Client: How does a nanobody grip a site that mixes a partly hydrophobic helix, a loop of exposed backbone and strands bearing negative charge? That is the problem posed by the chaperone NapD from Desulfobulbaceae.

The target sequence: MPIGGAVIAIRPADMETATTQLLALAGVEIHGADQRGNIVAVLETQTCDEMERLLTAINECPLVLHAGLTYLNMEDQLADTVNTRTRPTGEDGAGV

The starting nanobody: EVQLVESGGGLVQAGGSLRLSCVASGITISGRQLAWYRQPPGNERDWVATITTGLTYYADSVKGRFTVSRDNAKNTLYLQMNSLEPEDTATYYCWDNRNNIWGQGTLVTVSS

Here is the predicted structure of the unmutated complex.
Amino acid sequence: MPIGGAVIAIRPADMETATTQLLALAGVEIHGADQRGNIVAVLETQTCDEMERLLTAINECPLVLHAGLTYLNMEDQLADTVNTRTRPTGEDGAGV
Amino acid sequence: EVQLVESGGGLVQAGGSLRLSCVASGITISGRQLAWYRQPPGNERDWVATITTGLTYYADSVKGRFTVSRDNAKNTLYLQMNSLEPEDTATYYCWDNRNNIWGQGTLVTVSS
Repeated sequence: MPIGGAVIAIRPADMETATTQLLALAGVEIHGADQRGNIVAVLETQTCDEMERLLTAINECPLVLHAGLTYLNMEDQLADTVNTRTRPTGEDGAGV
Repeated sequence: EVQLVESGGGLVQAGGSLRLSCVASGITISGRQLAWYRQPPGNERDWVATITTGLTYYADSVKGRFTVSRDNAKNTLYLQMNSLEPEDTATYYCWDNRNNIWGQGTLVTVSS
């Protein structure tokens, strides 16, 4: 399942209202916030398409200035496509 | 399969107290963001409280009266409701934000 870390930038005056709105989003977990308007969140979704939609939904919130991923782990989505060492060495379609 | 089951609702007089429970299965609640919502009769579902890894958040209407907590050993989320008012009458739901899973709800009726 995709999991990512995000920083969500909010104007400090809007922090309480924006936090309440973010807490209502499925797949968003708030792990910290500062007084400069930065919220640290963990995003977790069932699919990569859902992760993209979630990040888009966060960025479309009126009070959100910007939200960006600081890391993204898609291990479940990539395991078979990136690990060619586990297949026979044939270079042209299945590696070992 | 993730399931949330609320309990502890009932009829209570204004000024009284109740503690709601939400028993989780299929997930471990430790360190997880979980929330309580309520739906007053004939109205939309309203946010009540959220607990995260080290933080709690409350709606203004319940702040100072309600306390969200969890017991990791029992895999259970709690909502302690004190100084209840008739406006607190609602069906209360717990919500697992990560999986977008709701419980079936427990009815709280506060009489004057």

Consultant: Nonpolar surface generally wants covering, while any polar group that gets buried needs a partner to replace water. At the start, the nanobody's framework and CDR2 lie against the helix, and CDR1 and CDR3 meet the loop and strands. Every structure and outcome here is a prediction, not a measurement. Numbering runs sequentially along each chain, with no antibody scheme. Each round makes one substitution in the nanobody and compares it with the baseline, the best design so far.

Client: What does p.Asn97Met do in CDR3?

Consultant: Computed binding goes down. Asn97 hydrogen-bonds to the backbone of target Leu25 and Val28, and its own backbone pairs with target Gly27. With methionine, no reliable binding pose emerges. The longer, flexible side chain may fit poorly against this loop.

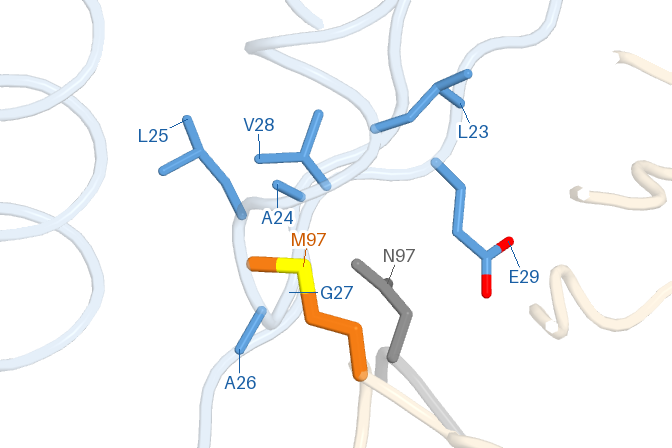
The p.Asn97Met variant laid onto the earlier pose beside target Leu23 through Glu29, with the old side chain gray, the new one orange and target residues blue. Dashes in these pictures mark polar contacts in a single prediction; the text follows the consensus of the predictions, so the two can differ.

Client: And next door, p.Arg98Lys?

Consultant: It is predicted to impair binding. Arg98 forms salt bridges with target Glu29 and Glu44 and rests against the latter, whereas the lysine variant has no dependable placement. Both residues are positive, so charge alone seems insufficient, and shape may matter.

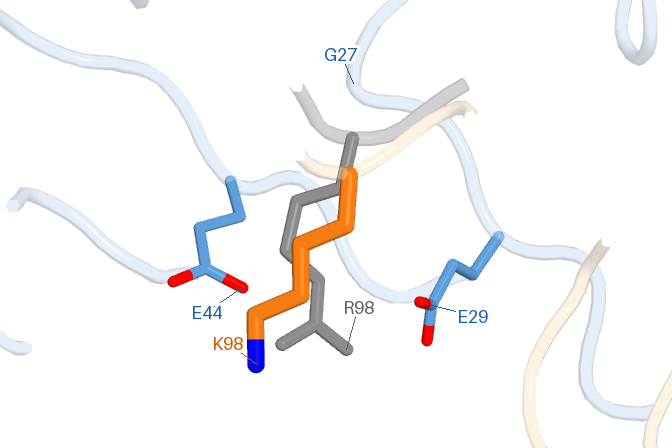
The p.Arg98Lys substitution with target Gly27, Glu29 and Glu44.

Client: What about p.Gly31Tyr in CDR1?

Consultant: Computed binding stays about level. Gly31 has no consistent target contact, and tyrosine only grazes target Glu29 and His31. Nanobody Gln33 gains a hydrogen bond to the backbone of target Leu23, without evident benefit. The ring probably sits too far out to contribute.

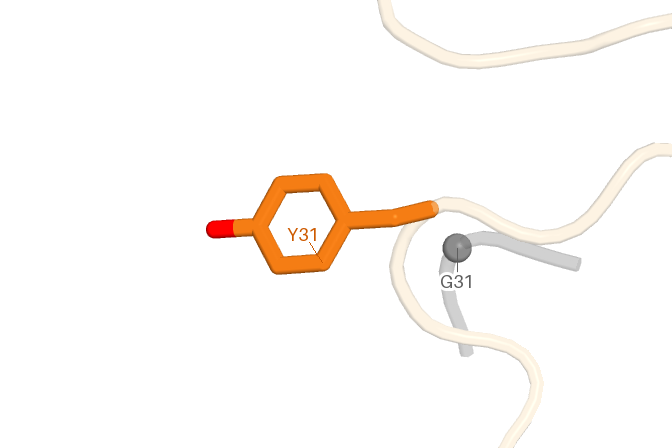
The p.Gly31Tyr substitution, with no target residue near enough to draw.

Client: How does p.Arg98Leu fare?

Consultant: The modelled interface holds steady, so the baseline stays. Both salt bridges disappear, but leucine lies against target Gly27, Glu29 and Glu44, and nanobody Gln33 gains a backbone hydrogen bond to Glu29. Close packing may compensate for the lost charge, since even glutamates offer nonpolar carbons to lean on.

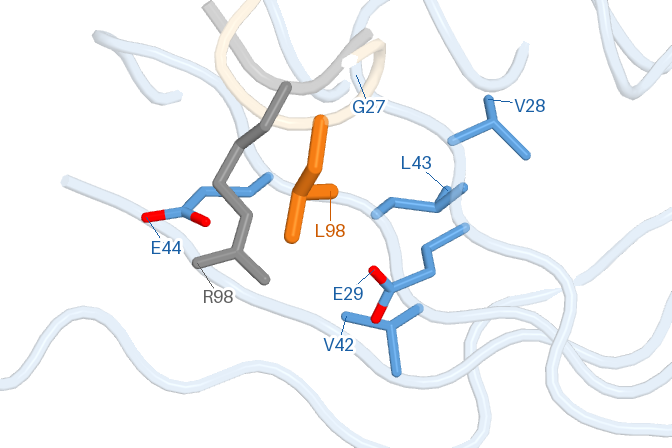
The p.Arg98Leu substitution with target Gly27 through Glu29 and Val42 through Glu44.

Client: What happens with p.Thr50Met in CDR2?

Consultant: The modelled interface deteriorates. Thr50 sits against Leu23 on the target helix, and with methionine the complex is no longer predicted with confidence. A hydrophobic partner sounds suitable for leucine, but there may be room only for a small one.

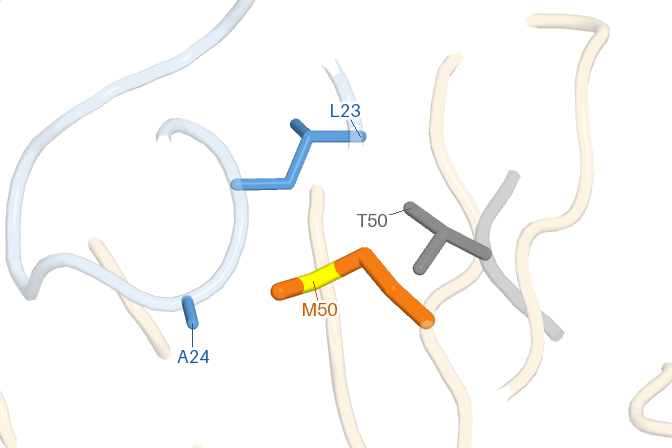
The p.Thr50Met substitution with target Leu23 and Ala24.

Client: And p.Gln33Leu in CDR1?

Consultant: That is predicted to diminish binding. Gln33 hydrogen-bonds to the backbone of target Val28 and Ile30 and lies against Glu29. The leucine variant finds no convincing pose, plausibly because its side chain cannot satisfy the polar groups along that strand.

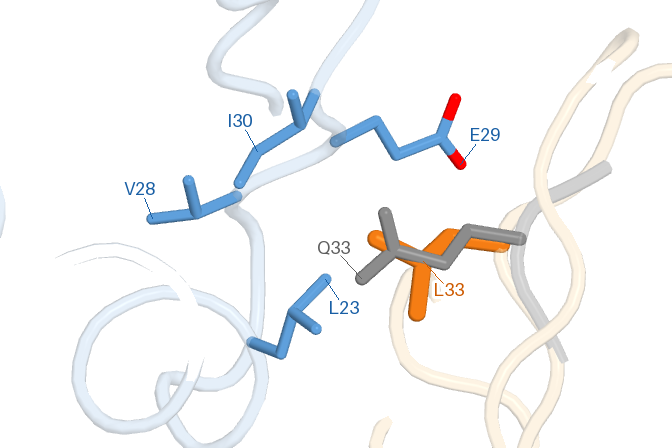
The p.Gln33Leu variant laid onto the earlier pose, with target Leu23, Val28, Glu29 and Ile30.

Client: What comes of p.Thr53Gly in CDR2?

Consultant: Computed binding goes up, and this becomes the baseline. Thr53 only brushes target His31, and glycine makes no lasting contact. Meanwhile, nanobody Gln33 trades its backbone partner on the target from Val28 to Leu23. Glycine may let CDR2 settle more comfortably, though the contacts do not clearly explain the gain.

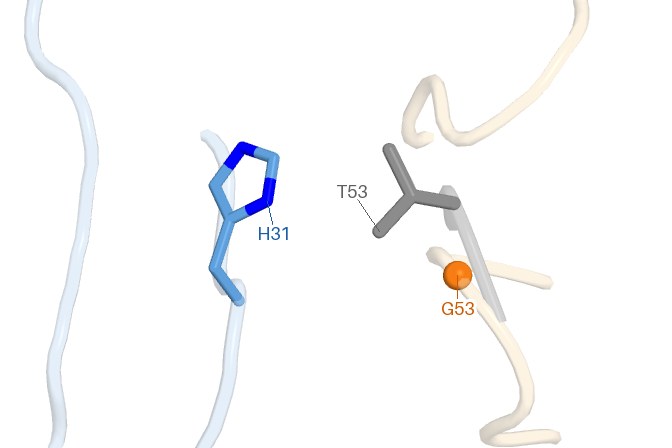
The p.Thr53Gly substitution with target His31.

Client: With Gly53 in place, what does p.Trp95Tyr do?

Consultant: It is predicted to impair binding. Trp95, at the base of CDR3, covers target Ala24 and Ala26, and tyrosine leaves the pose uncertain. Alanines present a shallow nonpolar patch, which the broad indole probably covers better than a single ring.

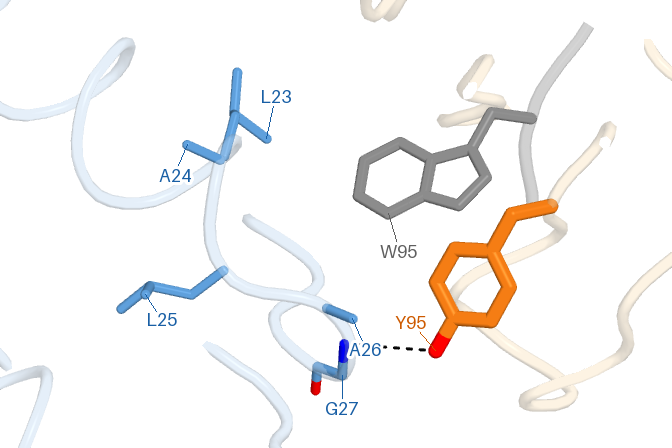
The p.Trp95Tyr substitution with target Leu23 through Gly27.

Client: What does p.Asn97Met do on this baseline?

Consultant: Computed binding goes down sharply. Asn97 again has hydrogen bonds to the backbone of target Leu25, Gly27 and Val28, and methionine again gives no trustworthy pose. Seeing this in two backgrounds strengthens the inference that methionine fits badly here.

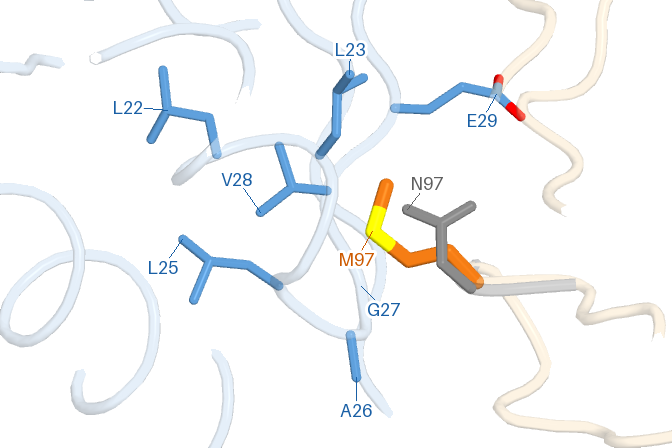
The p.Asn97Met variant laid onto the earlier pose, with target Leu22, Leu23 and Leu25 through Glu29.

Client: How about p.Gln33Asn?

Consultant: The modelled interface deteriorates badly. Gln33 now hydrogen-bonds to the backbone of target Leu23 and Ile30, and engages Glu29 through packing and a backbone hydrogen bond. Asparagine keeps the amide but is one carbon shorter, and yields no reliable pose. Taken with leucine, this suggests the position needs both polarity and reach.

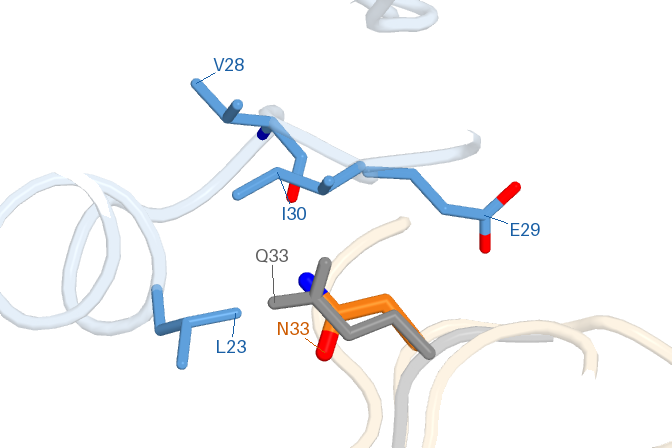
The p.Gln33Asn variant laid onto the earlier pose, with target Leu23, Val28, Glu29 and Ile30.

Client: And p.Arg98Tyr?

Consultant: It is predicted to diminish binding greatly. Arginine's salt bridges to target Glu29 and Glu44 give way to a complex with no settled arrangement. Since leucine is tolerated, lost charge is unlikely to be the whole reason. The rigid ring may be hard to accommodate between the glutamates.

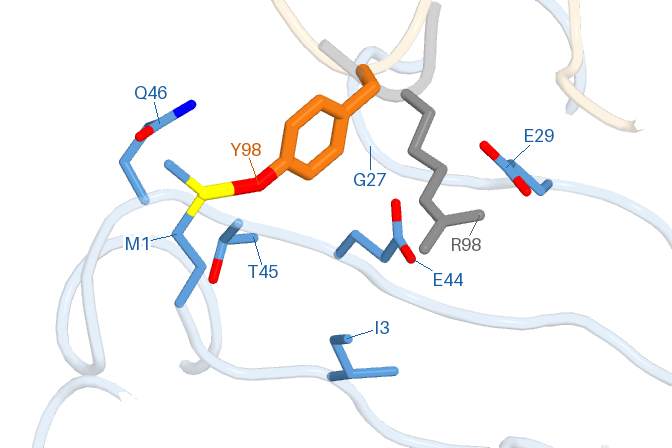
The p.Arg98Tyr substitution among target residues including Met1, Ile3, Glu29 and Glu44.

Client: What does p.Asn99Arg bring to CDR3?

Consultant: It is predicted to boost binding, and joins Gly53 in the baseline. Asn99 has no steady partner, while arginine lies against target Met1 and Glu44 and forms a salt bridge with the latter. Its length and charge seem well suited to this acidic spot. Nanobody Arg98 also gains contact with target Val42. The gain comes even though framework Lys63 loses its salt bridge to target Glu16.

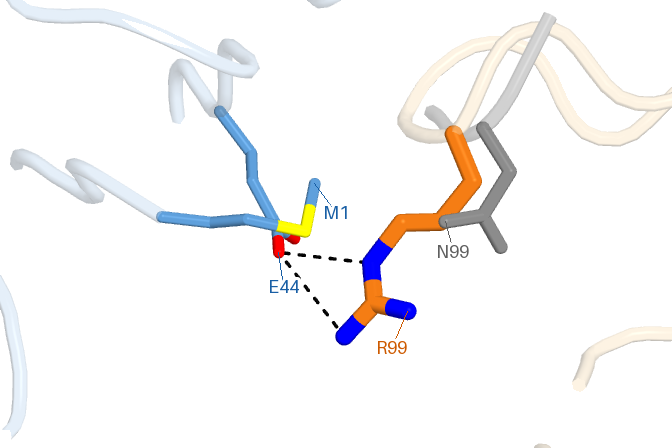
The p.Asn99Arg substitution with target Met1 and Glu44.

Client: What about p.Tyr57Asn in CDR2?

Consultant: Computed binding goes down steeply. Tyr57 rests on Thr19 and Leu23 of the target helix, and the asparagine variant cannot be placed with confidence. A small polar amide probably cannot replace the ring's broad cover of that surface.

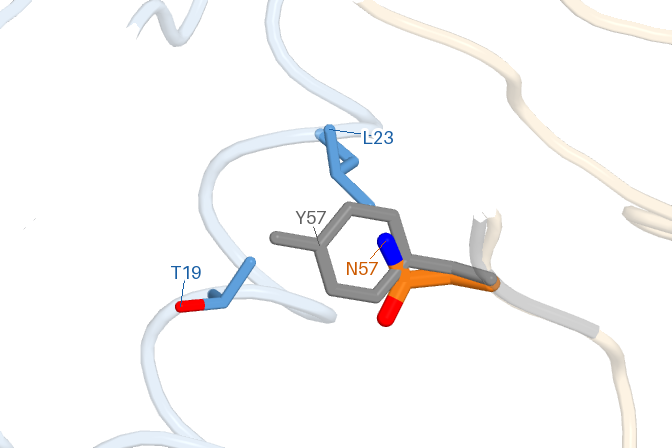
The p.Tyr57Asn substitution with target Thr19 and Leu23.

Client: How does p.Arg99Ala compare?

Consultant: The modelled interface deteriorates. Alanine keeps neither the contact with target Met1 nor the packing and salt bridge with Glu44, presumably for lack of length and charge. A potentially repulsive approach between nanobody Asp96 and target Glu29 also disappears, but that does not make up the difference.

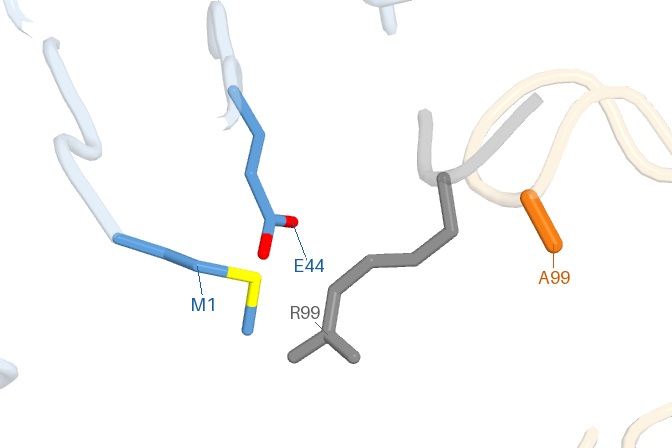
The p.Arg99Ala substitution with target Met1 and Glu44.

Client: And p.Gly31Phe?

Consultant: Computed binding is essentially unchanged, and the substitution is not kept. The nanobody's Gly31 now just skims the target's His31, and phenylalanine does no more. As with tyrosine, the ring appears to find little to cover.

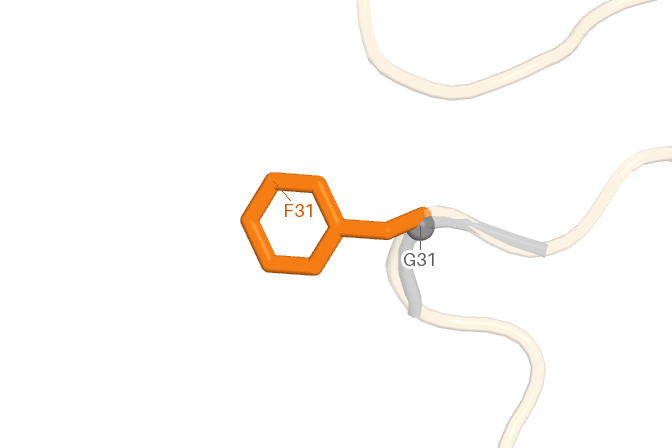
The p.Gly31Phe substitution, with no target residue close enough to show.

Client: What does p.Arg99Ser do?

Consultant: This is predicted to impair binding. Arginine's contacts with target Met1 and Glu44 vanish, and serine makes no stable ones of its own. A hydroxyl can hydrogen-bond to glutamate, but here it probably falls short.

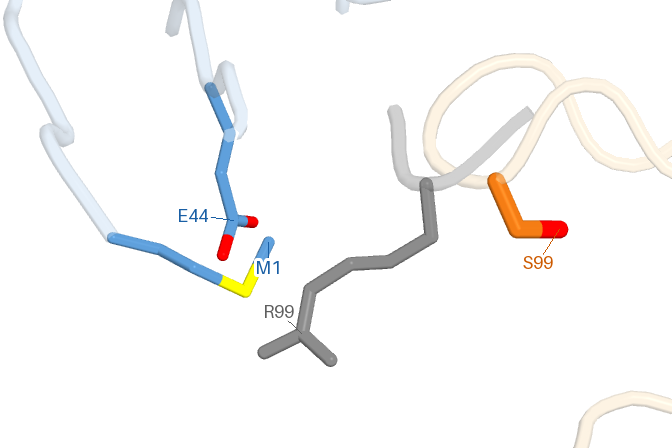
The p.Arg99Ser substitution with target Met1 and Glu44.

Client: What happens with p.Asn97Pro?

Consultant: The modelled interface improves, and Pro97 enters the baseline. By this stage, Asn97 retains only its backbone hydrogen bond with target Gly27. Proline preserves that bond, presumably through its carbonyl, as it has no backbone NH. No new contact explains the gain, but the compact ring may hold CDR3 in a suitable shape, which flexible methionine would not.

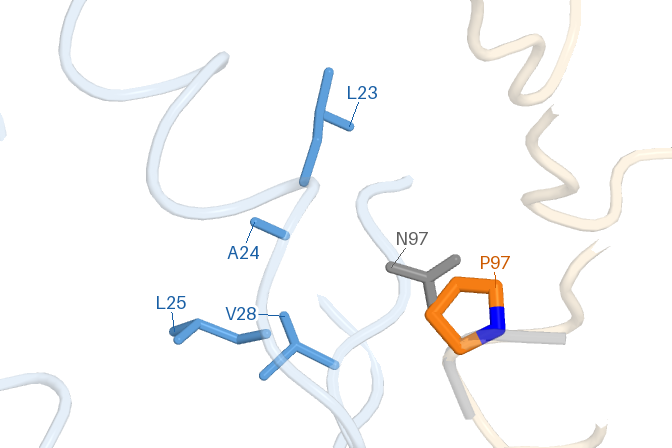
The p.Asn97Pro substitution with target Leu23, Ala24, Leu25 and Val28.

Client: How does p.Thr50Ile fare?

Consultant: It is predicted to diminish binding severely. Threonine's fit against target Leu23 is replaced by no dependable pose at all. Isoleucine keeps the branching but, like methionine, is larger and lacks a hydroxyl. Either crowding or the missing hydroxyl could be responsible.

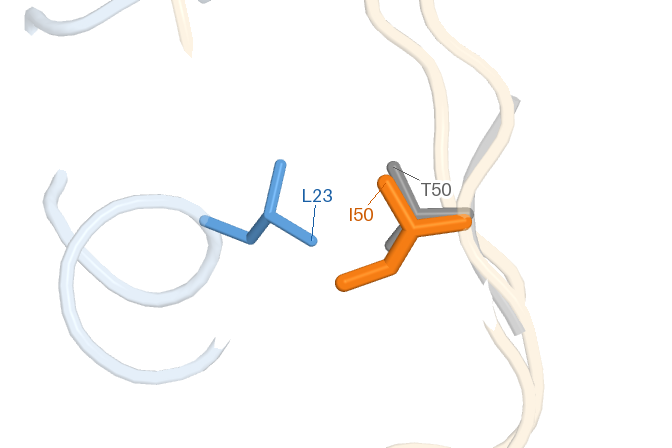
The p.Thr50Ile variant laid onto the earlier pose, with target Leu23.

Client: And p.Arg99Gly?

Consultant: Computed binding goes down. Glycine gives up the contacts with target Met1 and Glu44, and once more the separation of nanobody Asp96 from target Glu29 does not compensate. Alanine, serine and glycine together suggest that the gain at this position comes from arginine's own side chain.

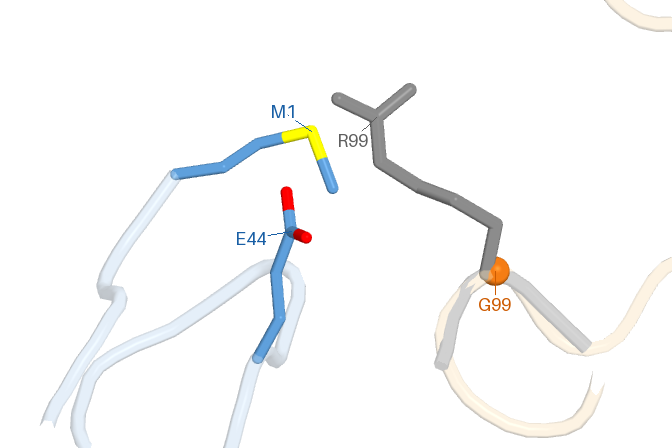
The p.Arg99Gly substitution with target Met1 and Glu44.

Client: Which design comes out best overall?

Consultant: The one carrying p.Thr53Gly, p.Asn99Arg and p.Asn97Pro. Its computed binding is far above the start's, although confidence in the modelled interface is only moderate.

Its sequence: EVQLVESGGGLVQAGGSLRLSCVASGITISGRQLAWYRQPPGNERDWVATITGGLTYYADSVKGRFTVSRDNAKNTLYLQMNSLEPEDTATYYCWDPRRNIWGQGTLVTVSS

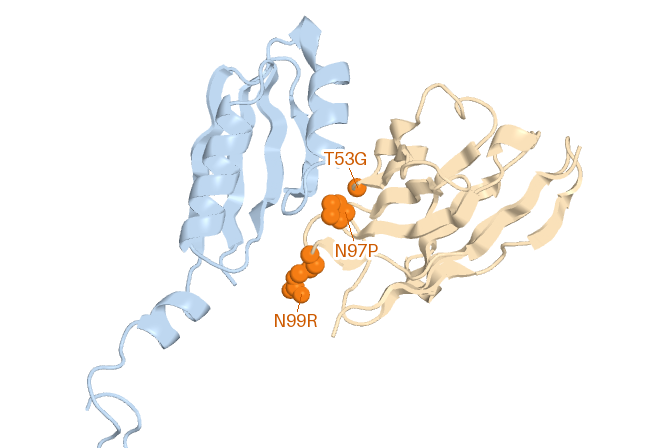
The whole final complex, with the target pale blue, the nanobody pale orange and side chains that differ from the start as orange spheres.

Client: So what does this target want from a binder?

Consultant: Over the helix and adjoining loop, the predictions favor broad aromatics around a small residue: nanobody Tyr57 on target Thr19 and Leu23, Trp95 on Ala24 and Ala26, and Thr50 against Leu23. For the exposed backbone, they favor Gln33, an amide long enough to reach target Leu23 and Ile30, and compact Pro97 paired with target Gly27.

At the acidic strands, they favor Arg98 bridging target Glu29 and Glu44, with Arg99 reaching Glu44 and Met1. Leucine is tolerated at nanobody position 98 in the starting background. Glycine is preferred to threonine at 53, and rings at 31 add nothing evident. Nanobody Arg32, Trp47, Thr52 and Asn100 also touch the target in the final model, but no round varies them.

The predictions argue against larger hydrophobic residues at nanobody position 50, leucine or asparagine at 33, shrinking the aromatics at 57 and 95, methionine at 97, lysine or tyrosine at 98, and short side chains at 99.